Scientist: The target is a GCN5-related N-acetyltransferase from Bacillota, with this sequence: MNYQIIAVREHPVWLNRAVDYFSAKWGIERKLYEDAVSDGITTANPLPRWFLLLKDKKIIGSCGLIENDFMVRKDLYPWLCALYIEETERGQGLGAKLLAHGRQEARKFGFDRVYLCTEHTGYYEKYGWSFFSLEESEWGGRTRVYEIASGV

The starting design is a 90-residue minibinder: RRNARAELERLVRRFGADASPEEQAFLNRVVDLFAGATPGTVERLAARLAGTPEFKPFFRRVGRDAGFSNIHVKLYSQSFLREIARIVRQ

This is the structural model for those sequences.
């Protein structure tokens, strides 16, 4: 059994499979996912970056590293977003591996801190994330923002 | 005699499976608005819908219940608008 994390930017042959997976998973139109992930392949900027968690070449999870996760304030970046692990694969620390990978990528590209927003409490604290503040979402309402240093 | 209303009603039923009475009233207004739309008006009407005070709270609530991140809420709301436009343009 082999787990690996890949960036779609460095492995663009995975674009169509990623789009198929997420479109089917959440019932969102393929074109919209295709456009979002393709931007991460074609851009010269460090962001966005989209990551897939693979188990023996099968997609079982994902996350993204983006400039802003639709928050009103624009001075916090990058954001780790869209963290997902298949339910049958949970309980093995795979979420922590994706989080660690996102931190590592952020440090590689010169970002000192990483942010995320979530409705959860208790989960990200286990992996070293600290509550930062309540912040306004572009979707309205306030959401919890967590931060972590990109380095050890 | 194309029945856009029936298709729009099926669409909003899918998106509104757990809708509150307020949310159902919003979705009924969406059906009414777009049942009378044409290919020439649908883009302007979709932009108007997206700017209503009900639009963002509805998709925020749906996204929260589904466990969506903010980017998924955005894409889901766009998918809704694009499906409406497809129905009107048929």
């Amino acid at each position: 059994m082999n787990y690996q994390i890949i960036a779609v930017r460095e492995h663009p042959v995975w674009l169509n499979r990623a789009v198929d997976y997420f479109s089917a998973k959440w019932g969102i139109e393929r074109k919209l996912y295709e456009d979002a992930v393709s931007d991460g392949i074609t851009t010269a900027n460090p962001l966005p970056r989209w990551f897939l968690l693979l188990k023996d070449k099968k997609i079982i999870g994902s996350c993204g590293l983006i400039e802003n996760d639709f928050m009103v304030r624009k001075d916090l970046y990058p954001w780790l977003c869209a963290l997902y692990i298949e339910e049958t694969e949970r309980g093995q620390g795979l979420g922590a591996k994706l989080l660690a990978h996102g931190r590592q990528e952020a440090r590689k590209f010169g970002f000192d801190r990483v942010y995320l927003c979530t409705e959860h409490t208790g989960y990200y604290e286990k992996y070293g994330w600290s509550f930062f503040s309540l912040e306004e979402s572009e979707w309205g309402g306030r959401t919890r923002v967590y931060e972590i240093a990109s380095g050890v | 005699r194309r029945n856009a209303r029936a298709e729009l009603e099926r669409l909003v039923r899918r998106f509104g499976a757990d809708a509150s009475p307020e949310e159902q009233a919003f979705l009924n207004r969406v059906v009414d608005l777009f049942a009378g739309a044409t290919p020439g008006t649908v883009e302007r009407l979709a932009a108007r819908l997206a700017g209503t005070p009900e639009f963002k709270p509805f998709f925020r609530r749906v996204g929260r219940d589904a466990g969506f991140s903010n980017i998924h809420v955005k894409l889901y709301s766009q998918s809704f608008l694009r499906e409406i436009a497809r129905i009107v343009r048929q």

Where do they meet?

Colleague: Mostly along the binder's helix 5. Its I71, H72 and L75 face a largely hydrophobic target surface that includes W26, I28, Y33, W50 and F70. Binder helices 4 and 5 both touch W139 on a target loop, while binder R82 and R86 form salt bridges with target E29. These structures, and all the effects judged from their interfaces, are computed rather than measured.

Scientist: What happens with F59W in helix 4, together with L75M and Q78L in helix 5?

Colleague: Predicted binding is weaker. The tryptophan rests against target W139, which phenylalanine only grazes, and methionine adds target L32 to leucine's contacts with I28 and Y33. Position 78 stays peripheral, and binder R86 loses its salt bridge. That loss may outweigh the added packing, but no single mutation can be blamed.

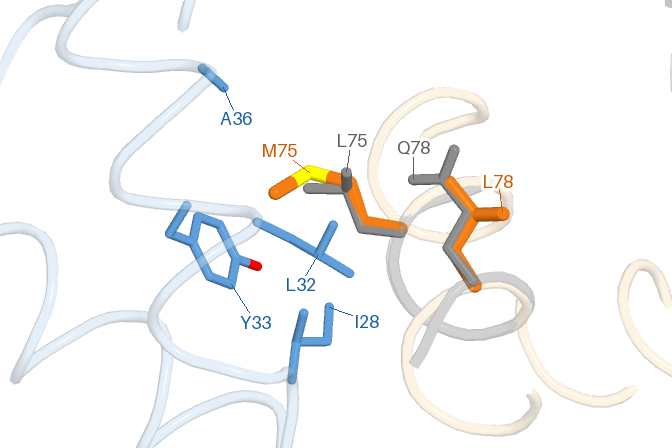
L75M and Q78L near target I28, L32, Y33 and A36, with old side chains in gray, new ones in orange and target residues in blue. Throughout, dashed lines are the polar contacts of just the one model drawn; a bond that most other predictions lack is treated as absent in the text.

Scientist: And L75A alone?

Colleague: It is predicted to impair binding. Alanine still touches target I28 but cannot reach Y33. The hydrogen bond from binder H72 to that tyrosine also goes, as does the R86 salt bridge. This patch probably needs more than a methyl group to cover it.

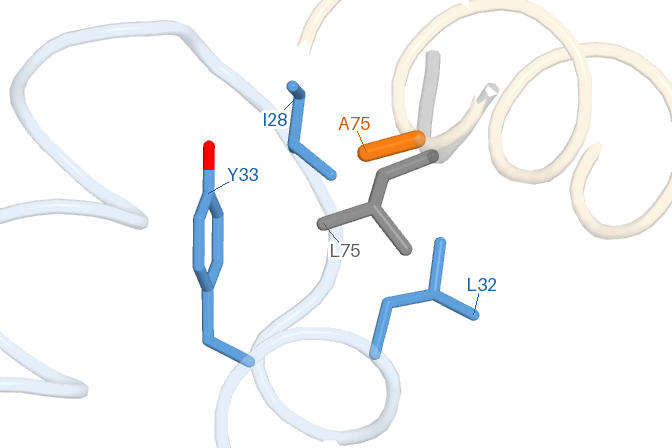
L75A beside target I28, L32 and Y33.

Scientist: How about L75I?

Colleague: That is predicted to be neutral, so the start remains the working design. Isoleucine keeps target I28 and Y33 and adds L32. Binder N70 gains a backbone hydrogen bond to target W139, while binder R60 and S79 each lose a bond to the target backbone. A hydrophobic side chain of equal size seems to serve about as well.

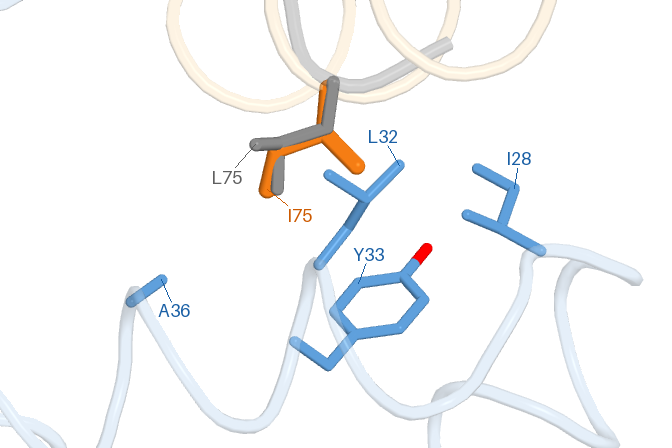
L75I with target I28, L32, Y33 and A36.

Scientist: What does V73Y do, also in helix 5?

Colleague: It is predicted to be strongly deleterious. Either residue touches target W139, but with tyrosine, binder I71 loses target W50 and its backbone hydrogen bond to target D69, and binder H72 loses its bond to Y33. The bulky ring may push this part of the helix out of place.

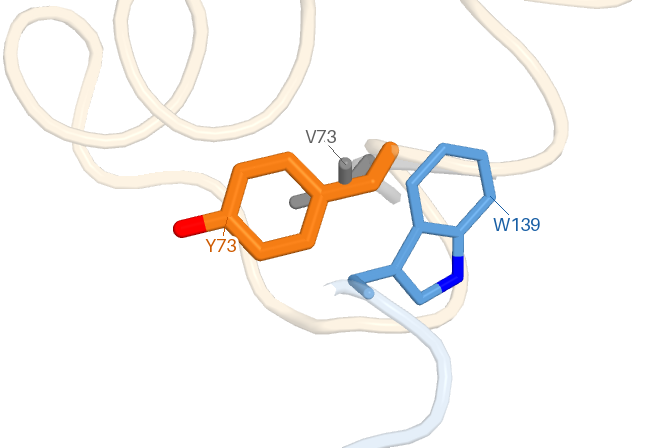
V73Y next to target W139.

Scientist: Suppose S69N, in the loop before helix 5, comes with L75I and S79G.

Colleague: Predicted binding is far weaker, and no reliable bound arrangement emerges. In the working design, binder S69 lightly brushes target D69 and A82, and binder S79 hydrogen-bonds to the backbone of target E29. Since L75I alone is neutral, suspicion falls on the others: asparagine might crowd the loop, and glycine removes a hydroxyl and tends to loosen helices. This trial cannot separate them.

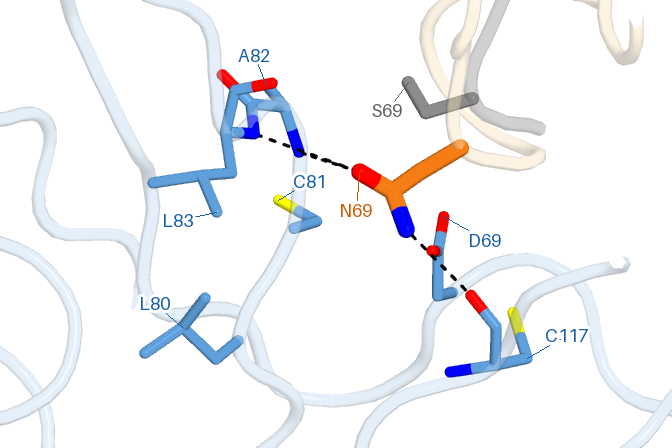
S69N among target D69, L80, C81, A82, L83 and C117.

Scientist: What about L75P?

Colleague: It is predicted to weaken binding severely. The binder cannot be placed with confidence, so there are no new contacts to compare with leucine's. Proline lacks the backbone NH that a helix needs, and probably distorts helix 5 where it meets target I28 and Y33.

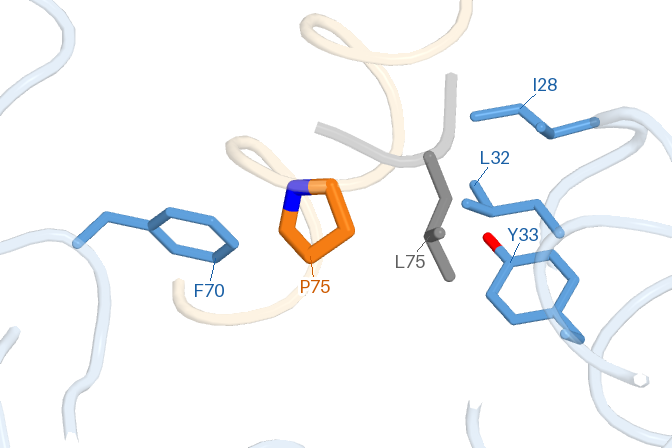
L75P with target I28, L32, Y33 and F70.

Scientist: Next are I71W, L75W and R82N, all in helix 5.

Colleague: Together they are predicted to improve binding, and all three enter the working design. Binder W71 keeps isoleucine's contacts with target W50 and F70 and its backbone bond to D69, while trading target C81 for Y33 and A36. Binder W75 covers target I28 and L32 instead of I28 and Y33. Binder N82 hydrogen-bonds to target E29, and binder F59 now settles against target W139.

Both salt bridges to E29 disappear, along with the bonds from binder H72 to Y33 and R60 to W139. Broader aromatic packing plausibly makes up for them, though the credit belongs to the set.

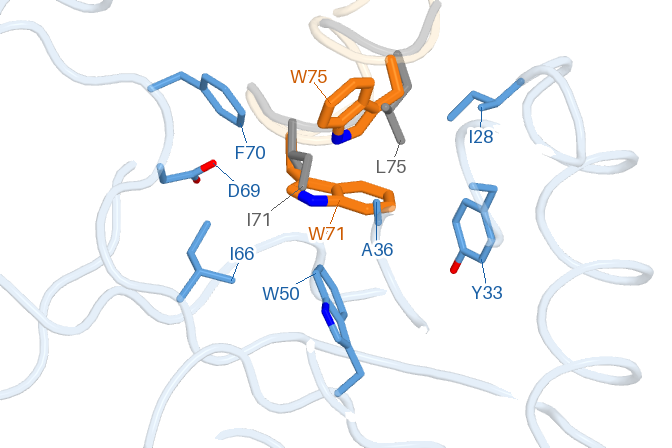
I71W and L75W amid target I28, Y33, A36, W50, I66, D69 and F70.

Scientist: From that design, what does K74I do in the same helix?

Colleague: Predicted binding is much weaker, and the complex is too uncertain to read contacts from. Lysine lies against target F70 and W139. Its long, flexible chain and positive charge can both suit aromatic rings, and the shorter, branched isoleucine may be unable to substitute.

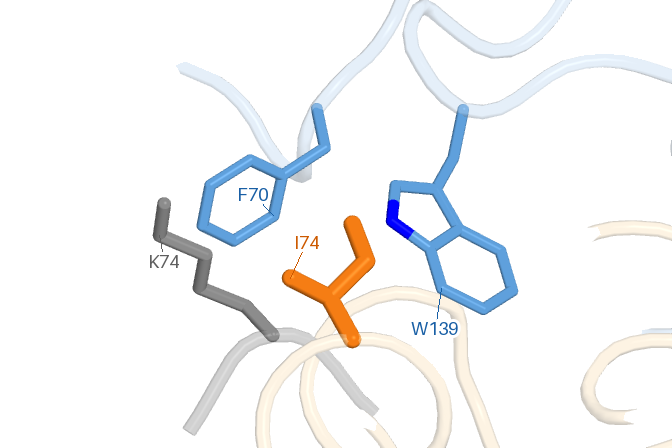
K74I beside target F70 and W139.

Scientist: And F59E, in helix 4?

Colleague: It is predicted to impair binding greatly, with no dependable placement of the binder. Phenylalanine contacts target W139 in the working design. A carboxylate is presumably a poor replacement in that nonpolar contact, and might also unsettle the binder's own fold.

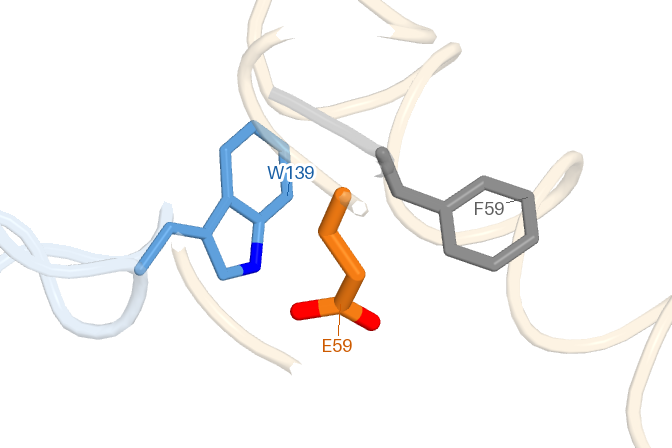
F59E near target W139.

Scientist: How does R60E in helix 4 fare alongside H72N and V73A in helix 5?

Colleague: The combination is predicted to be highly deleterious, leaving the binding geometry unresolved. Beforehand, binder R60 touches target W139 and G140 and bonds to the latter's backbone, H72 sits against target W26 and A82, and V73 meets W139. Reversing a charge and shrinking two side chains could disturb all of this, but their separate shares are unknown.

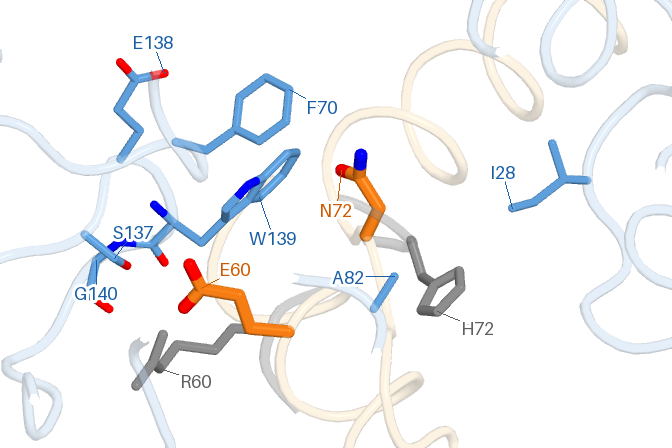
H72N and R60E laid onto the earlier design's pose, with target I28, F70, A82, S137, E138, W139 and G140.

Scientist: What about K56L, in helix 4?

Colleague: It is predicted to weaken binding sharply. Lysine touches target E138 and W139 and hydrogen-bonds to the E138 backbone, whereas leucine retains only W139. Binder N70 and W71 pick up contacts, but binder F59 loses its packing with target W139, R60 with G140, and N70 with D69. The lysine's amino group seems to help anchor helix 4 to this target loop.

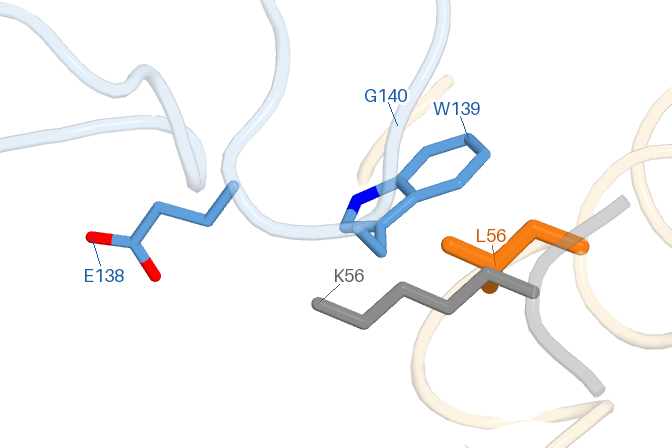
K56L with target E138, W139 and G140.

Scientist: Back in helix 5, what does S79T do?

Colleague: Predicted binding is stronger, and the working design takes the mutation. Threonine preserves serine's hydrogen bond to the backbone of target E29 and adds packing against I28 and E29. Its extra methyl group probably fills a little space while the hydroxyl keeps its role.

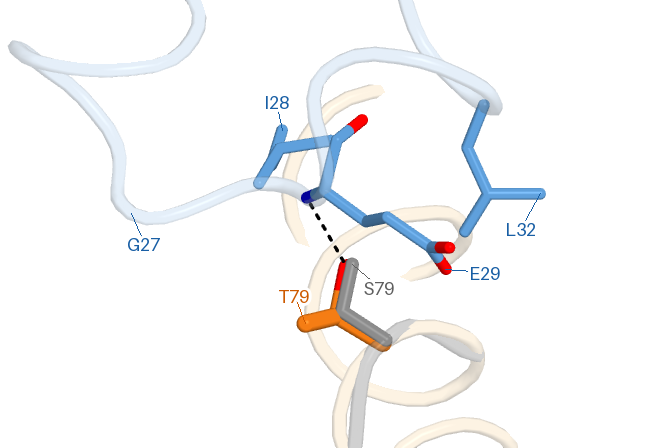
S79T beside target G27, I28, E29 and L32.

Scientist: And F68M, in the loop before helix 5?

Colleague: It is predicted to be beneficial and is carried forward. Both side chains lie against target W26, and the new contact appears elsewhere, between binder W75 and target A36. Flexible methionine may let the helix seat more closely, but the contacts at position 68 do not explain the gain.

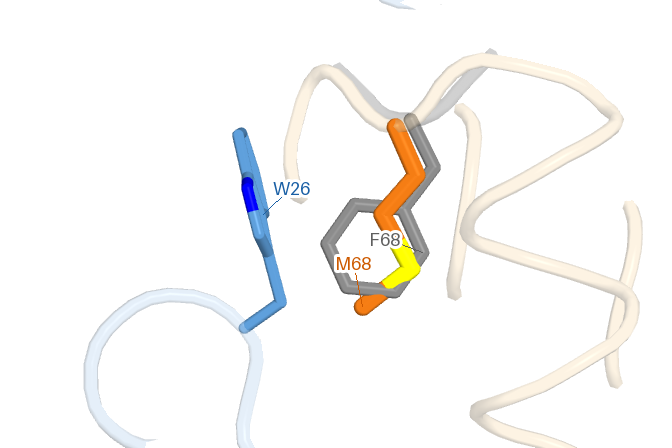
F68M next to target W26.

Scientist: What happens with N70G, early in helix 5?

Colleague: It is predicted to weaken binding. Asparagine bonds to the backbone of target D69 and nestles against D69, F70 and W139, all of which glycine scarcely reaches. Binder H72 gains target I28, but binder W71 loses its backbone bond, K56 its packing with E138, and S77 its contact with W139. The asparagine likely helps position its neighbours.

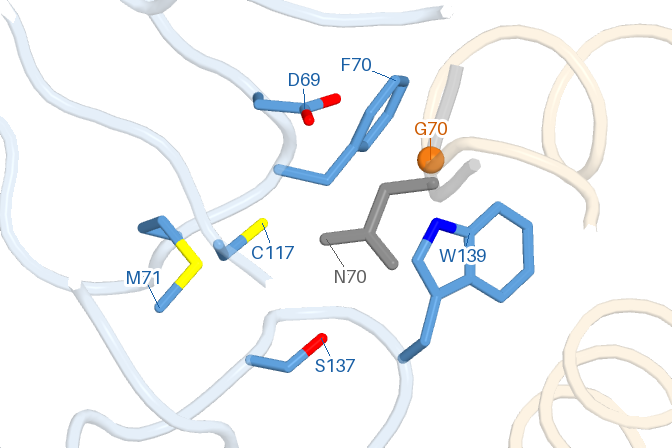
N70G among target D69, F70, M71, C117, S137 and W139.

Scientist: And K74D?

Colleague: Predicted binding is far weaker. Aspartate still touches target F70 and W139, but binder W71 shifts from target Y33 and A36 toward I66, and binder K56 loses packing with E138. Binder H72 gains target I28 and a bond to Y33, apparently without compensating. Taken with K74I, this suggests that lysine's length, charge or both matter here.

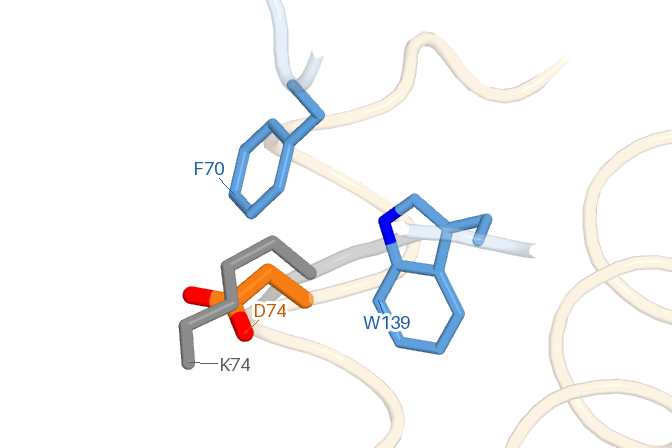
K74D beside target F70 and W139.

Scientist: Which design is best overall?

Colleague: The one carrying F68M, I71W, L75W, S79T and R82N. Its predicted binding is far stronger than the start's, and its interface is modelled with confidence. Its sequence is: RRNARAELERLVRRFGADASPEEQAFLNRVVDLFAGATPGTVERLAARLAGTPEFKPFFRRVGRDAGMSNWHVKWYSQTFLNEIARIVRQ

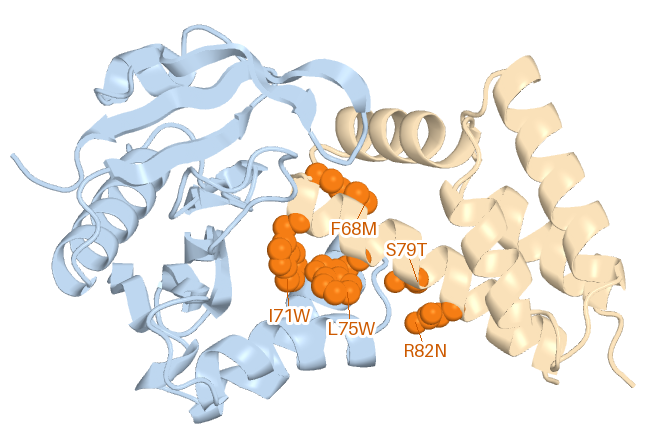
The whole final complex, with the target in pale blue, the binder in pale orange and side chains that differ from the start as orange spheres.

Scientist: So what does this target want from a binder?

Colleague: The predictions favor a helix that covers the hydrophobic surface around target I28, L32, Y33, A36, W50 and F70, with tryptophans at binder positions 71 and 75, supported only as a set with N82. They also favor methionine at 68 against target W26, and threonine at 79 for both packing and a hydrogen bond to the backbone of target E29.

Around target W139, they favor keeping binder K56 and N70 as hydrogen-bond partners for the target backbone, a nonpolar ring at 59, and lysine at 74. Binder R60 and H72 look worth keeping too, though they change only in combination. The predictions argue against alanine or proline at 75, a bulky tyrosine at 73, glycine at 70, branched hydrophobic replacements for either lysine, and negative charge at 59 or 74.